The problem at this site is how to cover a greasy patch of helical surface while satisfying the acidic side chains around it. The target is a HigA family addiction module antidote protein from Bacteroidota, possibly a single domain of it, and the binder is a 66-residue minibinder.

Target sequence: MHPSKILKEEFVEPLEITAYKLSKETFIPKCRVREILKGNRRITADRALRLSKFFGTSAKFCRELQEDYDLEEEKTSKSSEFESIKQANCNV

Starting binder: QNNLSSDQKMAILHTQFSTKYTILRNEAKKLVKKTGSKEAKKQLKKYDRLAKYWGKRAEMYIKKAQ

Here is the predicted structure of the unmutated complex.
Amino acid sequence: MHPSKILKEEFVEPLEITAYKLSKETFIPKCRVREILKGNRRITADRALRLSKFFGTSAKFCRELQEDYDLEEEKTSKSSEFESIKQANCNV
Amino acid sequence: QNNLSSDQKMAILHTQFSTKYTILRNEAKKLVKKTGSKEAKKQLKKYDRLAKYWGKRAEMYIKKAQ
């Protein structure tokens, strides 16, 4: 489930918010907002906090959705690479 | 350990939005009753639509999470 698709289709479009207004209210550059909405740029923790503030939702929740997506994407795409990393002996 | 699935997280998010707009809808309803203004009636209709929209989306995610 892509966070940008959810943001665009389930929040931005129903509220009829333009990329310009979103940029103006969140202080994210407009070109960056457009890239986020197209799914061409990740929703970082900073962007999640700004967007959550604007939409009036939990910053933690929006950030976690992006973080969960990012982790699964990396896990799936680089699985064998990560399995080659040995655990440290300090039991962290 | 109760880790939430992506669908469970989406269900919670959409429920929060549905609740927010239900509260706004109820406030707009009081304003319509008090003033009768066209603007308040327009707000009431908009907030009711949005509350229902996110409520239906929340139900969808709840089913997907099962």
């Amino acid at each position: 489930m892509h966070p940008s698709k959810i943001l665009k289709e389930e929040f931005v479009e129903p509220l009829e918010i333009t990329a310009y207004k979103l940029s103006k209210e969140t202080f994210i550059p407009k070109c960056r907002v457009r890239e986020i909405l197209k799914g061409n740029r990740r929703i970082t923790a900073d962007r999640a906090l700004r967007l959550s503030k604007f939409f009036g939702t939990s910053a933690k929740f929006c950030r976690e959705l992006q973080e969960d997506y990012d982790l699964e994407e990396e896990k799936t795409s680089k699985s064998s690479e990560f399995e080659s990393i040995k655990q440290a002996n300090c039991n962290v | 350990q109760n880790n939430l699935s992506s669908d469970q997280k989406m269900a919670i998010l959409h429920t929060q939005f549905s609740t927010k707009y239900t509260i706004l809808r109820n406030e707009a309803k009081k304003l319509v009753k008090k003033t009768g203004s066209k603007e308040a009636k327009k707000q009431l209709k908009k907030y009711d639509r949005l509350a229902k929209y996110w409520g239906k989306r929340a139900e969808m995610y709840i089913k997907k999470a099962q």

Every verdict on binding comes from assessing a modelled interface, so structures and outcomes alike are computed, not measured.

The binder's first helix lays M10, L13 and F17 across a patch that includes target I6, F11 and F61. Its second helix meets target P14 and L15, and both helices reach target E10. Each step alters the baseline, the best design so far.

K9→M + F17→L lowers predicted affinity. In the first helix, K9 had formed a salt bridge with target D68, and F17 had rested on target F11, F55 and T57. The variant cannot be placed reliably on the target. Losing either the charge or the ring could be responsible, and neither substitution is kept.

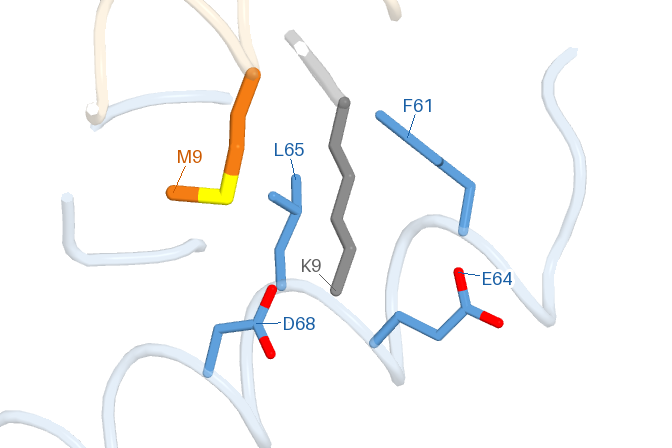
K9→M, with the old side chain in gray, the new one in orange, and target F61, E64, L65 and D68 in blue. Here and below, any dashes link polar atoms that lie close in one sampled model; the text goes by what most predictions agree on, which may be fewer bonds.

With L13→V + Y53→F, predicted affinity increases, and this becomes the baseline. The shorter V13 still touches target F11 and F61 but gives up T57. F53, in the second helix, lies against target E10 and P14 as the tyrosine did. Elsewhere, binder S6 gains a hydrogen bond to target D68 and R49 a salt bridge to target E16, while K20 loses its hydrogen bond to the target backbone and W54 leaves target F11. The binder may have settled differently, though neither substitution can be credited alone.

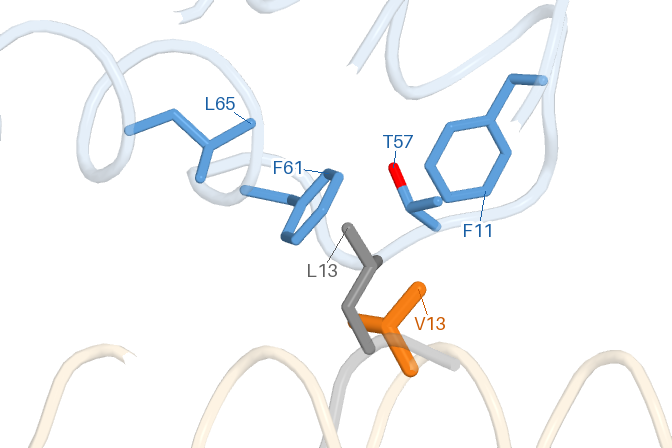
L13→V beside target F11, T57, F61 and L65.

V13→L + F17→I is predicted to bind much worse and yields no trustworthy pose. Both positions had contacted target F11. Leucine at 13 was accommodated in the starting design, so suspicion falls on replacing the flat ring at 17 with a branched chain.

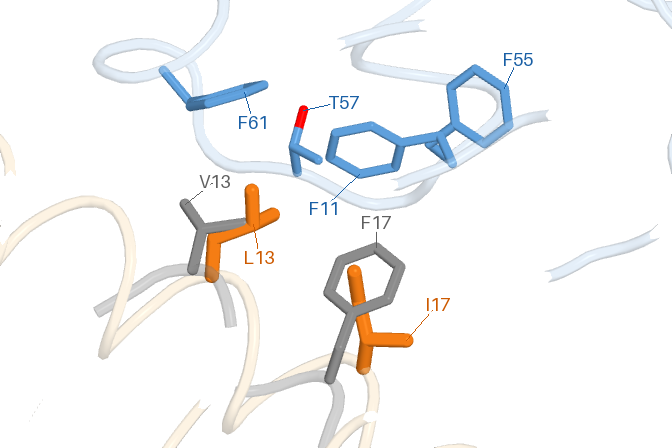
V13→L + F17→I with target F11, F55, T57 and F61.

Y61→N sharply decreases predicted affinity. This second-helix tyrosine had leaned on target E10 and hydrogen-bonded to it, and the variant has no dependable placement. Asparagine can donate a hydrogen bond but is probably too short here.

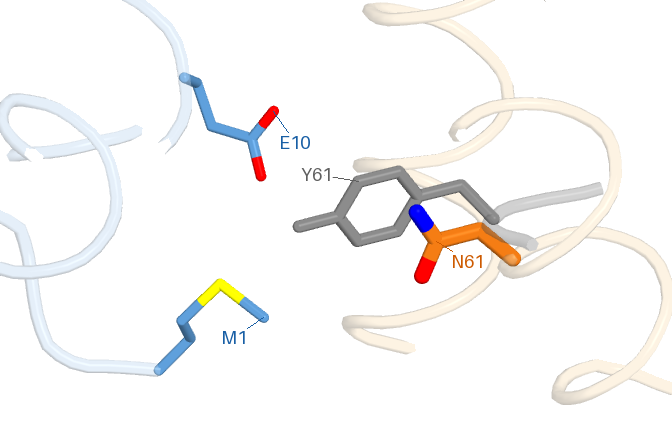
Y61→N near target M1 and E10.

Y61→L also brings a large drop in predicted affinity, again without a reliable pose. Leucine offers nonpolar surface but no donor for target E10, suggesting that packing alone cannot replace the tyrosine.

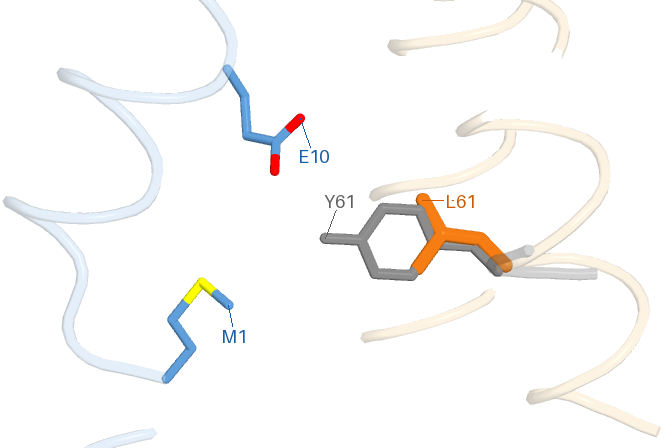
Y61→L near target M1 and E10.

For M10→D + F53→R, predicted affinity falls steeply. M10 had nestled against target I6 and F61, and F53 against target E10 and P14. The binder's position is now uncertain. Both substitutions put charge where nonpolar groups sat, and burying aspartate would be especially costly.

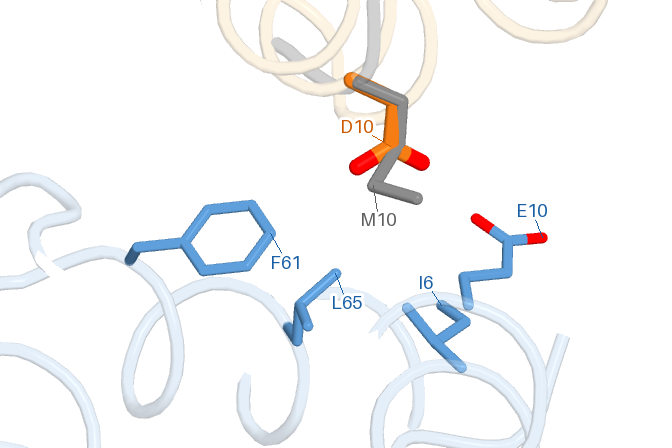
M10→D, laid onto the earlier design's pose, with target I6, E10, F61 and L65.

Y21→F + F53→Y + R57→H is predicted to bind worse. Position 21, in the first helix, moves from grazing target L15 to packing against it. However, Y53 retains only target P14, binder L50 loses P14, and H57 scarcely reaches target E10, with which the arginine had formed a salt bridge. The second helix seems less well seated.

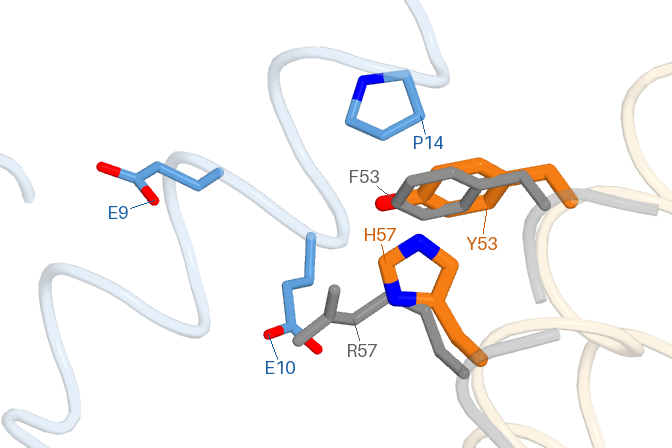
F53→Y + R57→H with target E9, E10 and P14.

R57→H alone leaves predicted affinity about the same, and the baseline stands. Histidine touches target E10 without the salt bridge, while binder K9 picks up target E64. That bridge appears dispensable, so the previous loss probably involves the other substitutions or their combination.

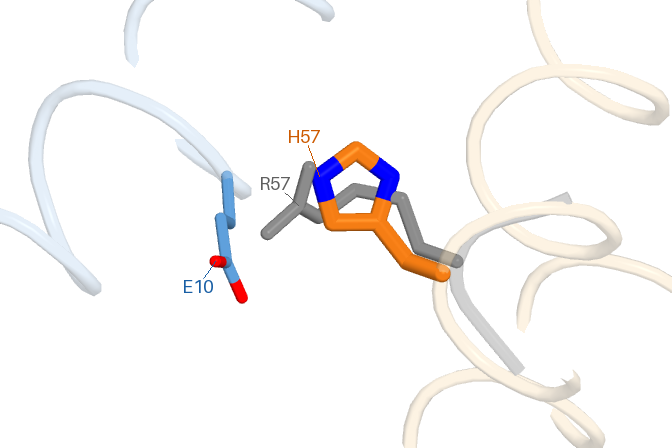
R57→H beside target E10.

R57→Y reduces predicted affinity greatly, leaving no credible pose. Since histidine was tolerated, losing the salt bridge to target E10 is an unlikely explanation. The longer, rigid tyrosine may crowd this spot.

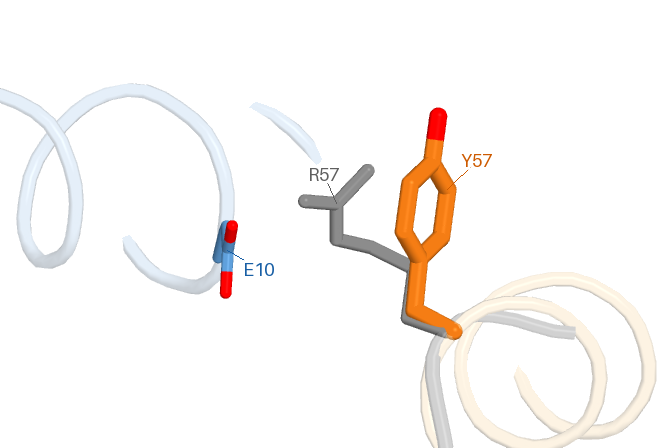
R57→Y, laid onto the earlier design's pose, beside target E10.

Y61→K is predicted to bind far worse and cannot be positioned with confidence. Lysine could in principle pair with target E10, yet it fails to replace the tyrosine's hydrogen bond and packing. Together with asparagine and leucine, this suggests a need for a donor held at the end of a rigid ring.

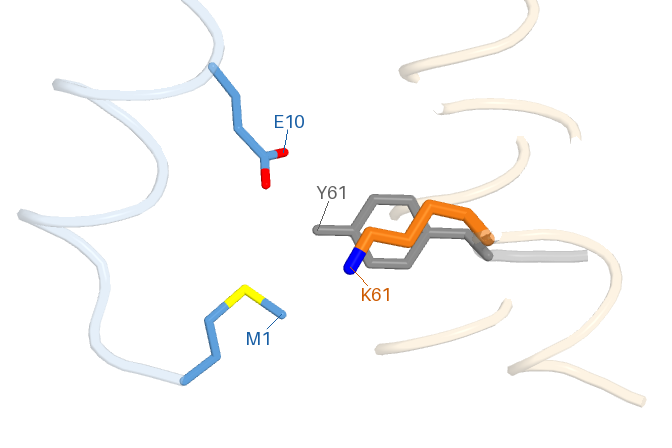
Y61→K, laid onto the earlier design's pose, with target M1 and E10.

W54→Y raises predicted affinity substantially and is carried forward. This second-helix position keeps its hydrogen bond to the backbone of target E10 but no longer touches target L15. Meanwhile binder Y21 packs against L15, V13 reaches target T57, and K9 meets target E64. The smaller ring may let the first helix settle closer while preserving the hydrogen bond.

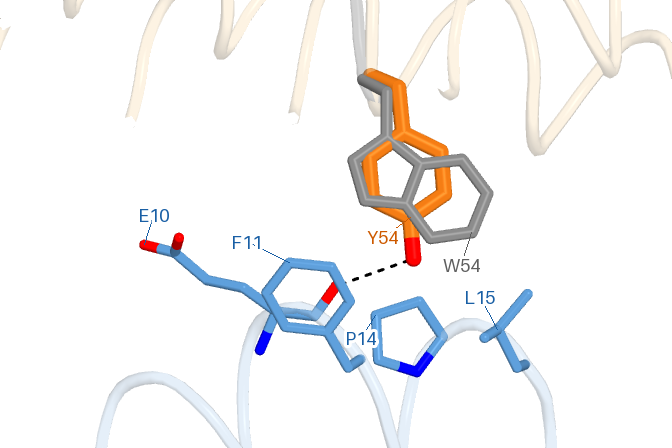
W54→Y with target E10, F11, P14 and L15.

After L50→I + R57→L, predicted affinity is essentially unchanged, so the baseline stays. I50, in the second helix, holds target L15 but drops P14, and binder V13 loses target F11. L57 lies against target E10, again suggesting that position 57 can do without a charge.

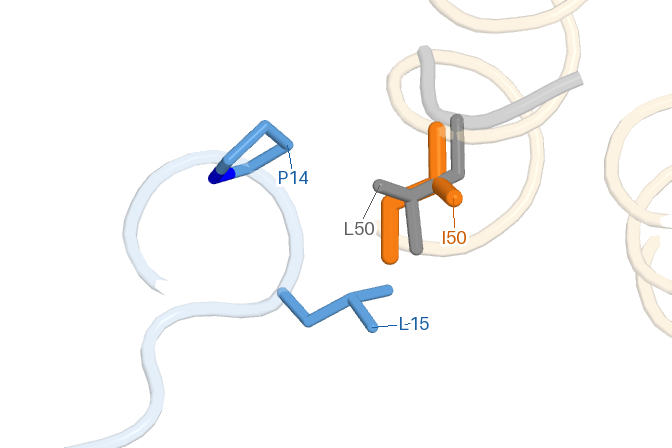
L50→I beside target P14 and L15.

K9→S + F53→R + Y54→H causes a large decrease in predicted affinity, with no reliable pose. It removes the lysine that paired with target E64 and D68, the ring on target P14, and the tyrosine bonded to the target backbone. Their separate costs cannot be untangled.

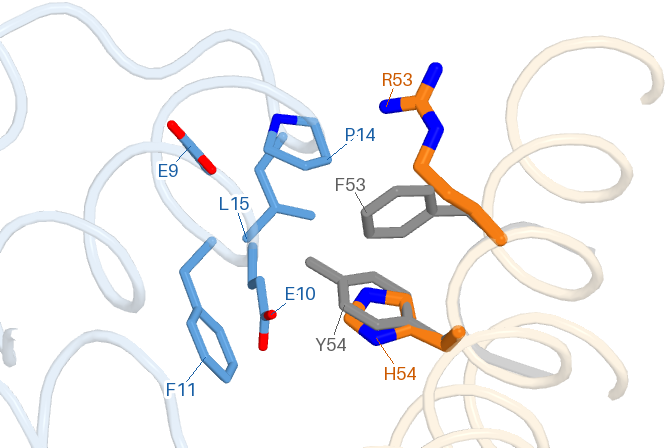
Y54→H + F53→R, laid onto the earlier design's pose, with target E9, E10, F11, P14 and L15.

V13→I + R49→L is predicted to bind much worse. I13 keeps target F11 and F61 but loses T57. R49, in the second helix, had hydrogen-bonded to the backbone of target P14 and paired with target E16, whereas leucine makes no lasting contact. That polar loss is the likelier cause, although the extra bulk at 13 may contribute.

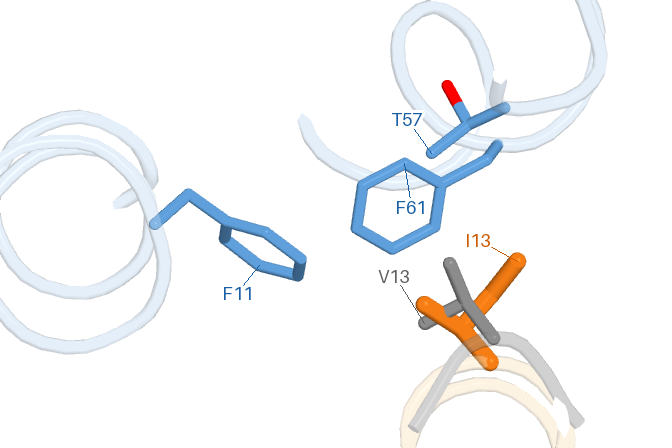
V13→I with target F11, T57 and F61.

Predicted affinity drops heavily with F17→L + Y61→Q. L17 retains target F11 but loses F55 and T57, and Q61 has no stable hold on the target. Binder H14 also leaves target F11, and F53 leaves target E10. Earlier replacements of Y61 were very costly alone, so the leucine's share is unclear.

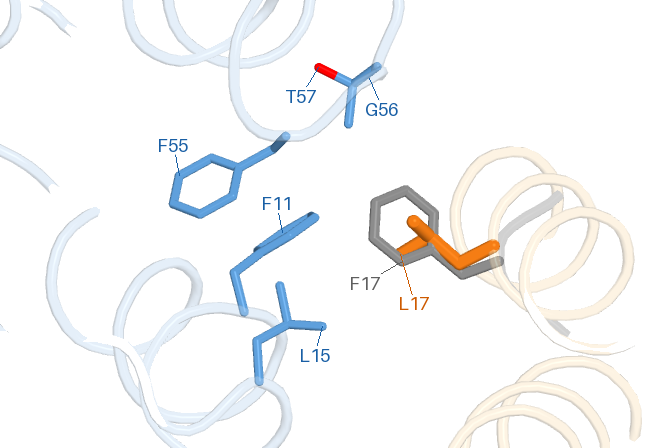
F17→L with target F11, L15, F55, G56 and T57.

S6→T + M10→L + H14→F, all in the first helix, is predicted to bind better and becomes the baseline. T6 hydrogen-bonds to target D68, which serine had by now only brushed. L10 keeps the methionine's contacts with target I6 and F61. F14 trades histidine's hydrogen bond to target E10 for packing, and still touches target F11. Binder V13 loses target T57, and F53 and Y61 stop packing on E10, though Y61 keeps its hydrogen bond. Better nonpolar coverage may explain the gain, but no substitution is isolated.

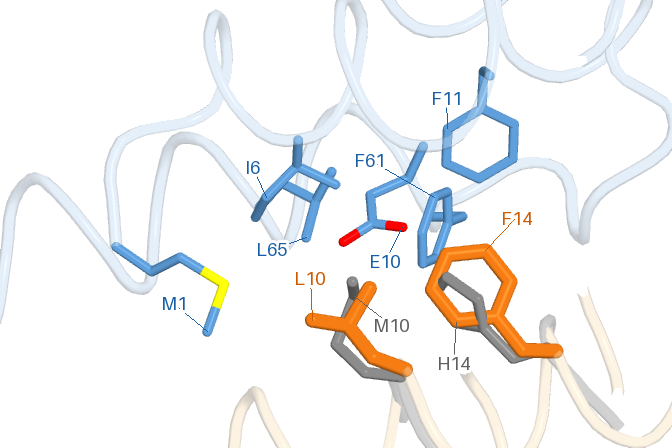
M10→L + H14→F with target M1, I6, E10, F11, F61 and L65.

This design is the best overall, carrying S6→T + M10→L + L13→V + H14→F + Y53→F + W54→Y. Its modelled interface is confident, and it is predicted to bind far better than the start.

Final binder: QNNLSTDQKLAIVFTQFSTKYTILRNEAKKLVKKTGSKEAKKQLKKYDRLAKFYGKRAEMYIKKAQ

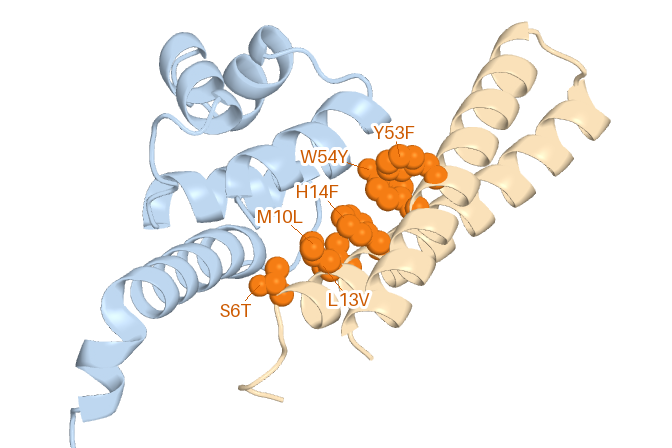
The final complex, with the target in pale blue, the binder in pale orange, and side chains that differ from the start as orange spheres.

For this target, the predictions favor a nonpolar first-helix face over target I6, F11 and F61: leucine at binder position 10, a compact valine at 13, and phenylalanines at 14 and 17. Binder Y21, L50 and F53 extend the cover to target L15 and P14. At the edges, they favor T6 and K9 toward target D68, with K9 also reaching E64, and R49 toward target E16, although these were only ever changed alongside other positions.

The clearest preferences are the tyrosines at 54 and 61, which hydrogen-bond to the backbone and side chain region of target E10 between them. Tyrosine does better than tryptophan at 54, and every replacement tried at 61 is heavily disfavored. Position 57 accepts arginine, histidine or leucine, but not tyrosine. On the weaker evidence of combined substitutions, the predictions also argue against charge at 10 or 53, an aliphatic chain at 17, and removing the positive charge at 9 or 49.